Client: The target is a DNA-binding protein from Nocardioides, possibly just one domain of it: MSESGWITQREAARLLGVHPSLIPKMLRRGDLTSRGLQPSLSRADVLELAAARTAAGAEREDRRTAPPRSTQPPDGQHEWLRAPAAAAVLGCTTIALQGRCARGQVPYTVHDGRRWFRLDLLELQVRARVAEERRRVGSSALSPSST

The starting antibody Fv is: VH: EVQLVQSGAEVKKPGASVKVSCKASGYNFLISRIYWVRQAPGQGLEWIGEILPADDYTNFNEKFKSRATLTVDTSTSTAYLELSSLRSEDTAVYYCARNPADGYWGQGTLVTVSS VL: DIQMTQSPSSLSASVGDRVTITCKASQNVRSLLAWFQQKPGKAPKGLIRSASILQSGVPSRFSGSGSGTDFTLTISSLQPEDFATYYCQQFSNYPFTFGQGTKVEIK

Folding the sequences together gives this model.
């Protein structure tokens, strides 16, 4: 851990709580400035950005407490997920999930203008994919060796 | 093996706030809703609201919406209910429960509001 | 809000009796109804979900039936450990309201 006023991109990502691949994007956007030497980033600037991002998150949370449109899932019995959590369960990105929904490959319910995903149906898809993968691996392992 | 362990009893004065914790273990905390329910002494059960940790969405019984806040800390698998502007009628045992209503409830937290 | 009305509010019964508790919703709740058991000083325990599906570890003497607005919990042969208060709760429409409870006491 460097105690200097300058840190690496890896350390900056750690302090910001983001993946290292985002640091180049922040640099291109001007959120951070690099010097020509390694370590290339200012610790003070990174900590200031981290504080600003935390404050912005708190402001969004405060606005979410305003008298609102309801964001209610279809019922209280099933576990209903929105797209980010549903994508995580399926092991894909939210953009990929969007495409799979458009192709009719992932079941969902539209409720109050939003897509909702039942966890049990998503887990069935994961199990089916795992079972298909086992059949392919098992079939490959049982394939006649070309001797 | 699913466990929901709540914080200890609290005594508060009217107008104060209380924050009750509910530490979950034995299941995937992120993808199951946590319900909050209360029971005044000698009374029935009242649904307060819910939170899904993964998507951070919340829903409330309108009775509590202006005074209740539901949050989670995913690093500790802990859910929180904060109830502000307490009144004597808020004296109750407060329960957390896992969604769906599958029989896993916290042990309850008695909150007493008295002058 | 959907009102959930249980009948009776209380009853006295002997070990071995058949006990029937009803729950009536003010609006159609489909089959999205659960039954809970609560003993004094304890948290509620889930018995039945989806109107008729027995939760894991619940004895087979418990059963649930109904859909729409009229639901029934039945204990076919009451045991000493079944003296408790029973609640229904609907999960169809927000807020997810409970019935007022039915206290089952030993005669």
């Amino acid at each position: 851990m460097s105690e200097s006023g300058w840190i690496t991109q890896r350390e900056a990502a750690r302090l910001l709580g983001v993946h290292p691949s985002l640091i180049p994007k922040m640099l291109r956007r001007g959120d951070l400035t690099s010097r020509g030497l390694q370590p290339s980033l200012s610790r003070a600037d990174v900590l200031e950005l981290a504080a600003a991002r935390t404050a912005a998150g708190a402001e969004r949370e405060d606005r979410r407490t305003a008298p609102p449109r309801s964001t209610q899932p279809p019922d209280g019995q099933h576990e209903w997920l929105r797209a980010p959590a549903a994508a995580a369960v399926l092991g894909c990105t939210t953009i990929a999930l969007q495409g799979r929904c458009a192709r009719g490959q992932v079941p969902y319910t539209v409720h109050d203008g939003r897509r909702w995903f039942r966890l049990d149906l998503l887990e069935l898809q994961v199990r089916a994919r795992v079972a298909e993968e086992r059949r392919r691996v098992g079939s490959s392992a049982l394939s006649p060796s070309s001797t | 093996e699913v466990q929901l362990v709540q914080s200890g009893a609290e005594v508060k004065k009217p107008g104060a706030s209380v924050k009750v914790s509910c530490k979950a273990s034995g299941y995937n905390f992120l993808i199951s809703r946590i319900y909050w329910v209360r029971q005044a002494p000698g009374q029935g059960l009242e649904w307060i609201g819910e939170i899904l940790p993964a998507d951070d969405y919340t829903n409330f019984n309108e009775k509590f919406k202006s005074r209740a806040t539901l949050t989670v800390d995913t690093s500790t698998s802990t859910a929180y209910l904060e109830l502000s502007s307490l009144r004597s009628e808020d004296t109750a045992v407060y329960y957390c429960a896992r969604n769906p209503a599958d029989g896993y409830w916290g042990q309850g937290t008695l909150v007493t509001v008295s002058s | 809000d959907i009102q959930m009305t249980q009948s009776p509010s209380s009853l006295s019964a002997s070990v071995g009796d058949r006990v029937t508790i009803t729950c009536k919703a003010s609006q159609n709740v489909r089959s999205l109804l659960a039954w809970f058991q609560q003993k004094p000083g304890k948290a509620p325990k889930g018995l039945i979900r989806s109107a008729s599906i027995l939760q894991s570890g619940v004895p087979s003497r418990f059963s649930g039936s109904g859909s729409g607005t009229d639901f029934t919990l039945t204990i076919s042969s009451l045991q000493p450990e079944d003296f408790a208060t029973y609640y229904c709760q609907q999960f169809s429409n927000y807020p997810f309201t409970f019935g007022q409870g039915t206290k089952v006491e030993i005669k």

Consultant: All structures and binding outcomes here are computed, and none is measured.

Client: Numbering each chain sequentially, how does a variant with proline in place of VH Arg33, arginine in place of VH Tyr57 and arginine in place of VL Ser92 compare with the starting baseline?

Consultant: It is predicted to fall far short, with no reliable placement on the target. VH Arg33 makes a salt bridge with target Glu79 and hydrogen bonds to the surrounding loop's backbone. VH Tyr57 rests against Pro73 and Trp116, while VL Ser92 only grazes Pro74 and Asp75. Proline lacks both a charge and a backbone NH, making it a plausible culprit, though the mutations aren't separated.

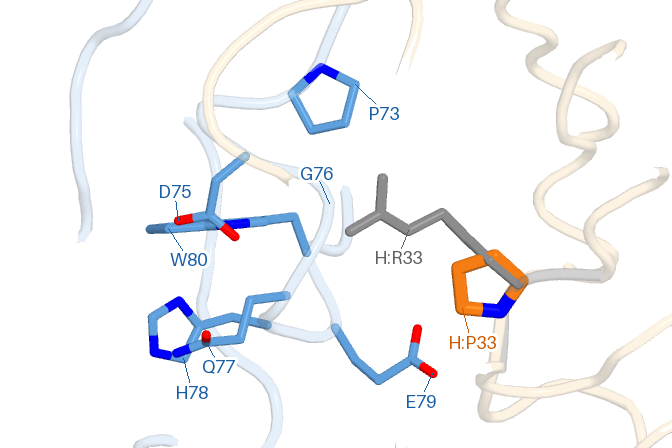
Proline in place of VH Arg33, overlaid on the earlier pose near target Asp75 to Trp80, with the old side chain gray, the new one orange and the target blue. Dashes in these pictures mark polar contacts in a single prediction; the text follows the consensus of the predictions, so the two can differ.

Client: Would valine in place of VH Pro100 make the binder better?

Consultant: Probably not; it looks worse. Proline skims target Gly76, and valine skims Gly76 and Gln77. VH Tyr35 loses its hydrogen bond to the Gly76 backbone, perhaps because replacing a rigid proline alters CDR-H3.

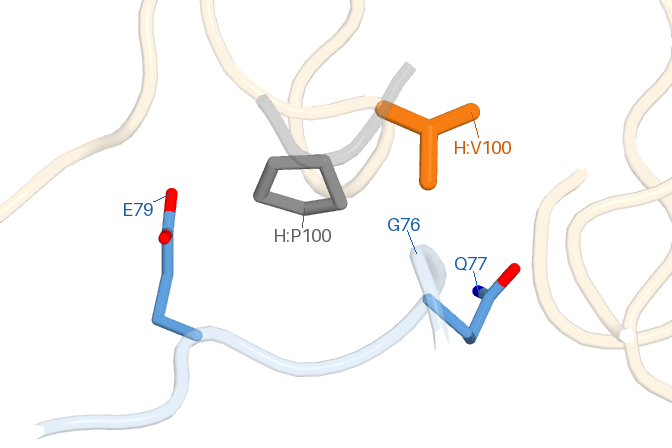
Valine in place of VH Pro100, beside target Gly76, Gln77 and Glu79.

Client: Is the binder stickier with arginine in place of VH Ser32, aspartate in place of VH Tyr57 and valine in place of VH Pro100?

Consultant: Yes, it is predicted to be stickier, and all three enter the baseline. Serine hardly reaches target Glu79, whereas arginine forms a salt bridge with it. VH Arg33 trades its hydrogen bonds to the Asp75 and His78 backbone for one to Trp80. VH Asp57 gives up tyrosine's contacts and just brushes Thr71 and Arg82, and VH Val100 stays marginal. The added charge pairing is an appealing explanation, but this variant doesn't isolate it.

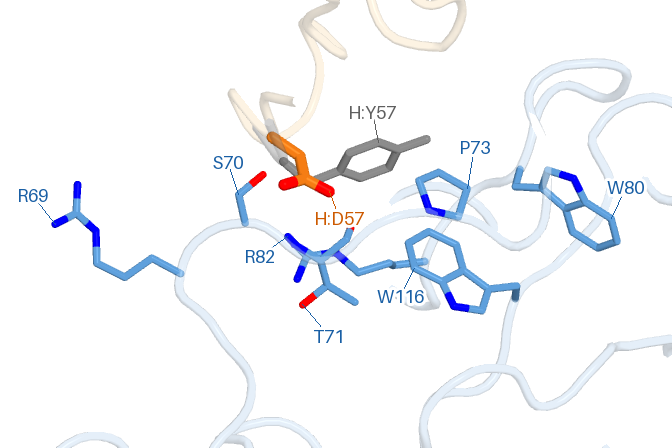
Aspartate in place of VH Tyr57, among target Thr71, Pro73, Trp80, Arg82 and Trp116.

Client: Would alanine in place of VH Arg32 raise or lower binding?

Consultant: Lower it sharply, most likely, so arginine stays. Alanine cannot pair with target Glu79, and the complex no longer has a dependable predicted arrangement. This single mutation suggests the baseline leans heavily on that salt bridge.

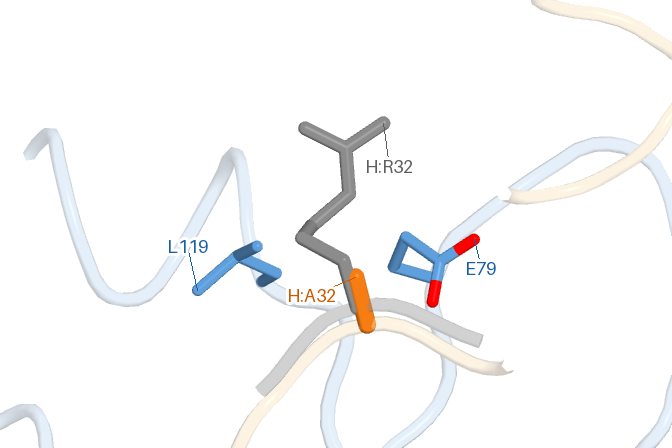
Alanine in place of VH Arg32, near target Glu79 and Leu119.

Client: How do tyrosine in place of VH Ile31 and asparagine in place of VH Arg32 compare with the baseline?

Consultant: They probably underperform it. Tyrosine covers the same hydrophobic target residues as isoleucine: Leu81, Val89 and Leu119. Neutral asparagine only grazes Glu79, and the binder shifts position. The missing salt bridge fits the alanine result, although tyrosine's bulk may contribute.

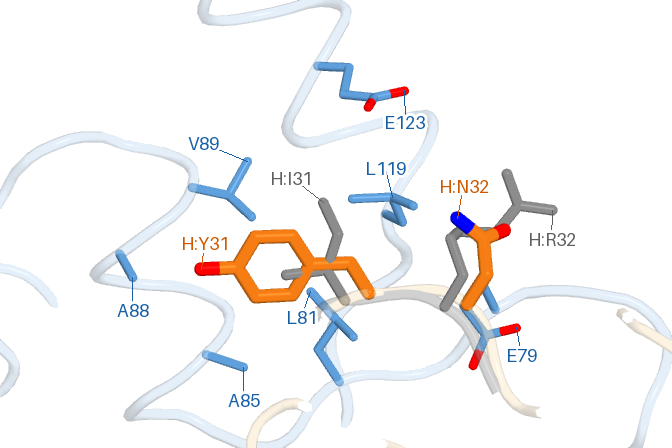
Tyrosine and asparagine in place of VH Ile31 and Arg32, near target Glu79, Leu81, Val89 and Leu119.

Client: Would histidine in place of VL Leu32 improve things?

Consultant: Probably, yes, and it joins the baseline. Both side chains in this CDR-L1 position lie against target Asp75 and Gln77, but histidine adds a hydrogen bond to Asp75. A polar ring seems to suit these polar neighbors, even though VL Phe91 loses contact with Gln77.

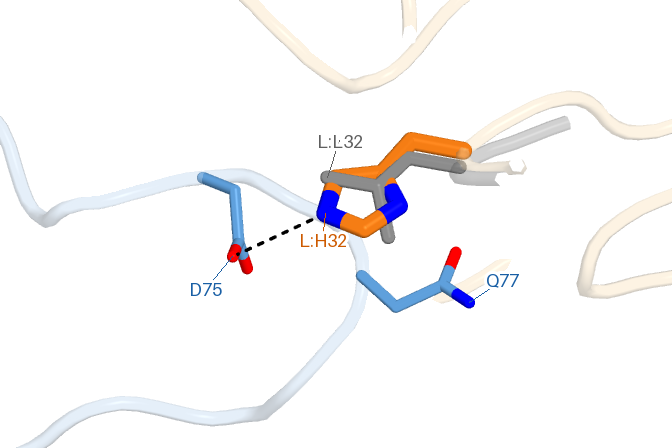
Histidine in place of VL Leu32, beside target Asp75 and Gln77.

Client: Does threonine in place of VL His32 make it stickier?

Consultant: No, the prediction is less sticky, so histidine remains. Threonine touches the same target residues without the bond to Asp75, perhaps being too short. VH Asn59 also leaves Gln72. New hydrogen bonds from VL Arg30 to Pro74, and from VL Ser92 and Asn93 to Gln72, apparently don't compensate.

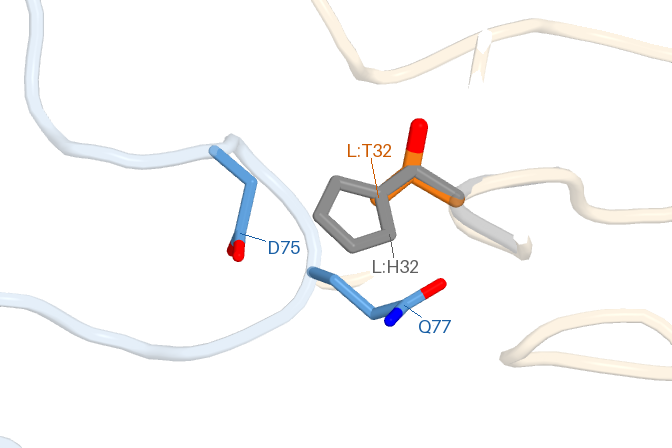
Threonine in place of VL His32, by target Asp75 and Gln77, with the old binder overlaid on the new pose.

Client: Which way would asparagine in place of VL Phe96 move binding?

Consultant: Far down, most likely. The CDR-L3 phenylalanine lies against target Asp75 and Gly76, while asparagine scarcely reaches Gly76. VL Tyr94 picks up contact with Asp75, but VL His32 loses its hydrogen bond there. Glycine leaves the backbone exposed, and a broad ring probably covers it better than a small amide.

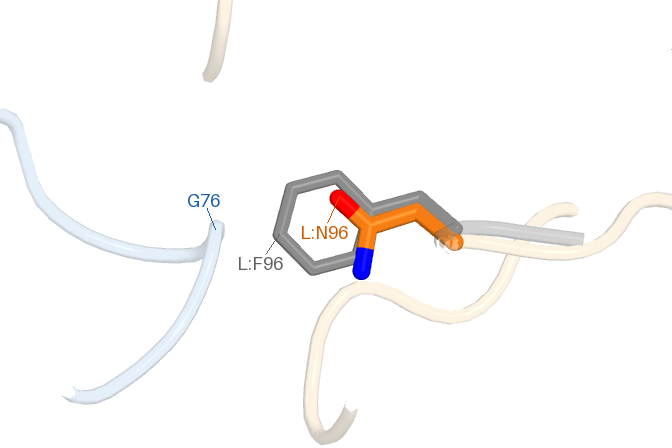
Asparagine in place of VL Phe96, by target Gly76, with the old binder overlaid on the new pose.

Client: How do you rate threonine in place of VL Ile53 with leucine in place of VL Phe91?

Consultant: The pair probably outperforms the baseline, and both carry forward. Neither residue at VL 53 has a lasting target contact. Leucine, like phenylalanine, sits against target Gly76 and shares a backbone-to-backbone hydrogen bond with it. These contacts don't explain the gain or say which mutation supplies it.

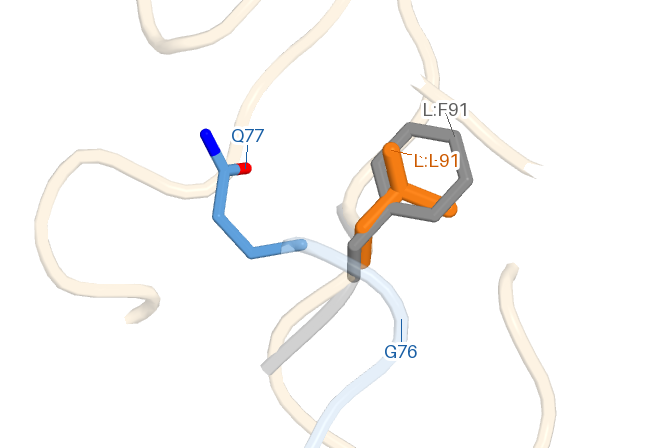
Leucine in place of VL Phe91, near target Gly76 and Gln77.

Client: Would aspartate in place of VL Tyr94 make a better binder?

Consultant: Probably not; it looks much worse. Tyrosine spans target Gln72 and Pro73, and aspartate keeps only Gln72. Aromatic rings pack well against proline, and a negative charge may be unwelcome near Asp75. New contacts from VL His32 and Leu91 to Gln77 don't appear to make up for it.

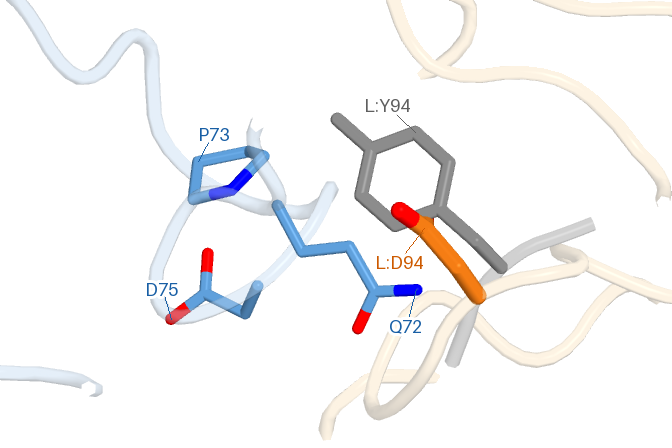
Aspartate in place of VL Tyr94, near target Gln72, Pro73 and Asp75.

Client: Is it stickier with phenylalanine in place of VH Asn99 and lysine in place of VL Tyr94?

Consultant: No, it is predicted to be far less sticky. Asparagine touches target Glu79, whereas phenylalanine lies along Gly76 to His78. Lysine loses Pro73, as aspartate did. VH Asp55 gains a salt bridge with Arg82, but VH Asn59 leaves Gln72 and VL Phe96 leaves Asp75. Setbacks with either charge at VL 94 suggest the ring matters, though phenylalanine may share the blame.

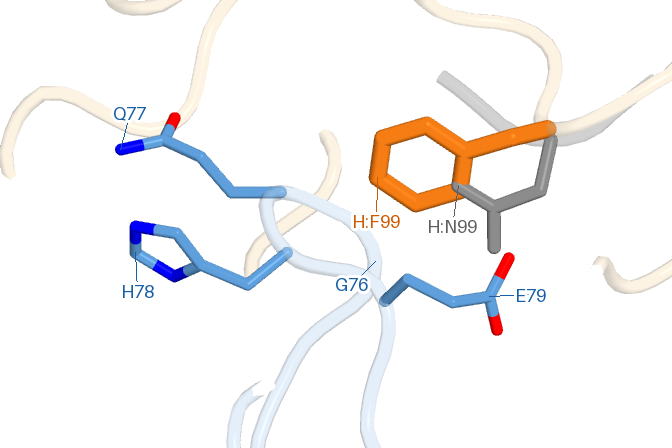
Phenylalanine in place of VH Asn99, along target Gly76 to Glu79.

Client: Should tryptophan in place of VH Asp55 and leucine in place of VL His32 raise or lower binding?

Consultant: Lower it, most likely. Aspartate only brushes target Arg82, while tryptophan reaches Ala56, Pro84 and Ala85. Leucine keeps histidine's contacts with Asp75 and Gln77, so the contacts offer no clear cause. The earlier preference for histidine over leucine fits, but tryptophan's own effect is unknown.

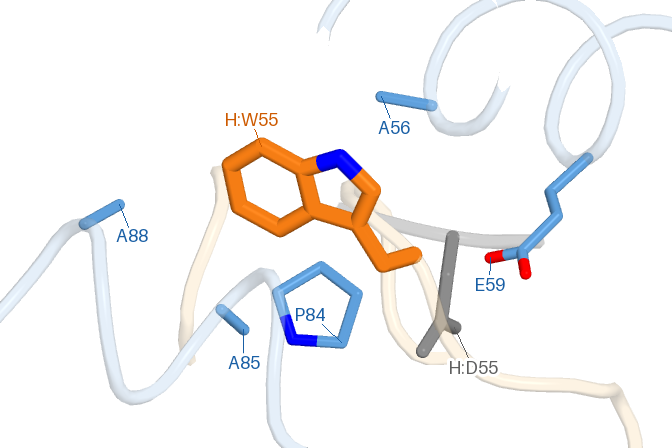
Tryptophan in place of VH Asp55, near target Ala56, Pro84 and Ala85, with the old binder overlaid on the new pose.

Client: How does a variant fare with tryptophan in place of VH Arg32, leucine in place of VH Ala54 and serine in place of VL Phe96?

Consultant: It probably trails the baseline by a wide margin. Tryptophan touches target Glu79 and Leu119 but cannot form the salt bridge. Leucine meets Ala85 more fully than alanine does, while serine loses phenylalanine's hold on Asp75 and Gly76. Replacing VH Arg32 or VL Phe96 alone already looks costly, so both losses plausibly count.

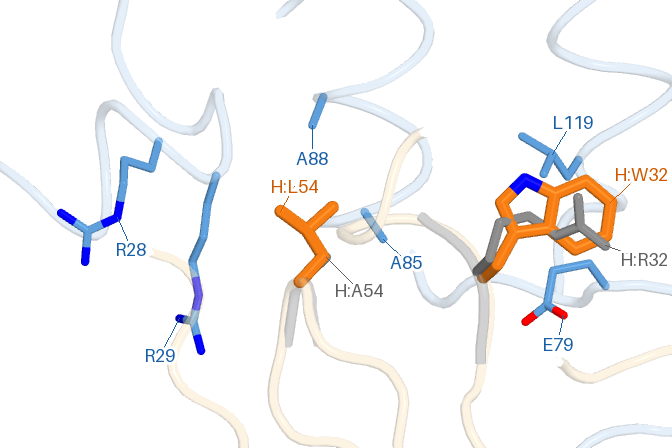
Tryptophan and leucine in place of VH Arg32 and Ala54, near target Glu79, Ala85 and Leu119, with the old binder overlaid on the new pose.

Client: Would asparagine in place of VL Ser31 and arginine in place of VL His32 help?

Consultant: Probably not; this looks far worse. Asparagine, like serine, only skims target Gln77. Arginine keeps histidine's contacts and adds a salt bridge with Asp75. However, VL Phe96 loses Asp75, and VH Asn59 swaps its Gln72 contact for a hydrogen bond to Thr71. The long side chain may disturb the fit, although the cause is uncertain.

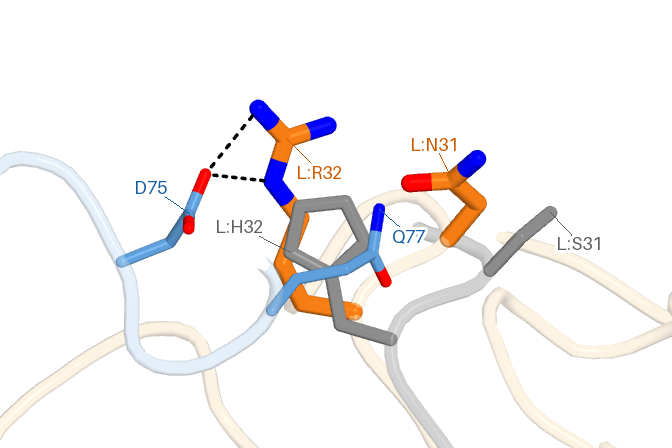
Asparagine and arginine in place of VL Ser31 and His32, beside target Asp75 and Gln77.

Client: Is it stickier with valine in place of VH Tyr35, proline in place of VH Thr58 and leucine in place of VH Asn99?

Consultant: No, it is predicted to be about equally sticky, and the baseline stands. Light contacts from tyrosine to target Gly76 and threonine to Thr71 disappear, as does asparagine's contact with Glu79. None of the replacements steadily touches the target, while VL His32 gains a hydrogen bond to Gln77. The lost contacts seem dispensable, at least in this combination.

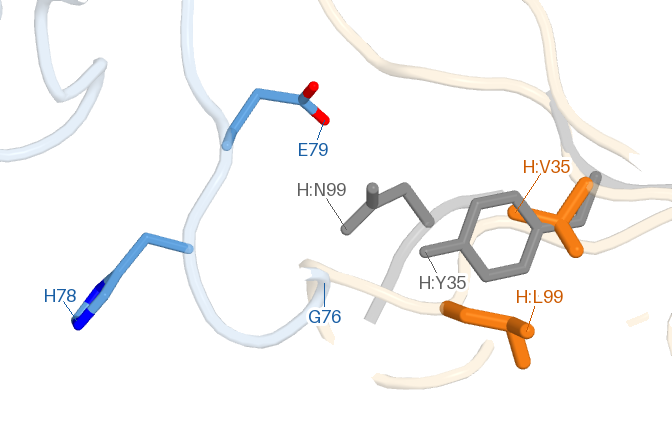
Valine and leucine in place of VH Tyr35 and Asn99, near target Gly76, His78 and Glu79.

Client: Which design comes out best overall?

Consultant: The one carrying VH Arg32, Asp57 and Val100 with VL His32, Thr53 and Leu91. It has a confidently modelled interface and is predicted to bind far better than the start: VH: EVQLVQSGAEVKKPGASVKVSCKASGYNFLIRRIYWVRQAPGQGLEWIGEILPADDDTNFNEKFKSRATLTVDTSTSTAYLELSSLRSEDTAVYYCARNVADGYWGQGTLVTVSS VL: DIQMTQSPSSLSASVGDRVTITCKASQNVRSHLAWFQQKPGKAPKGLIRSASTLQSGVPSRFSGSGSGTDFTLTISSLQPEDFATYYCQQLSNYPFTFGQGTKVEIK

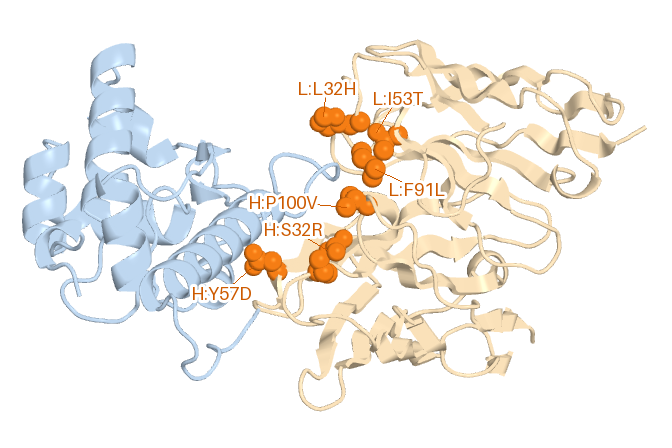
The final complex, with the target pale blue, the binder pale orange and side chains that differ from the start as orange spheres.

Client: What does this target want from a binder?

Consultant: The predictions favor a grip on its loop from Gln72 to Leu81. They favor arginines at VH 32 and 33 to pair with Glu79, and aromatic rings at VL 94 against Pro73 and at VL 96 against Asp75 and Gly76. Histidine looks best of the residues tried at VL 32, although its hydrogen bond to Asp75 doesn't persist in the final model.

Around these, VL Leu91 bonds to the Gly76 backbone, VL Ser50 bonds to Gln77, and VH Asn59 touches Gln72. Hydrophobic VH Ile31 meets helical Val89 and Leu119, and VH Leu52 meets Leu81, though their importance isn't tested separately.

The predictions argue against removing the positive charge at VH 32, putting a charge at VL 94 or making VL 96 small and polar. They also caution against chasing new contacts, since even an added salt bridge can accompany a much poorer design.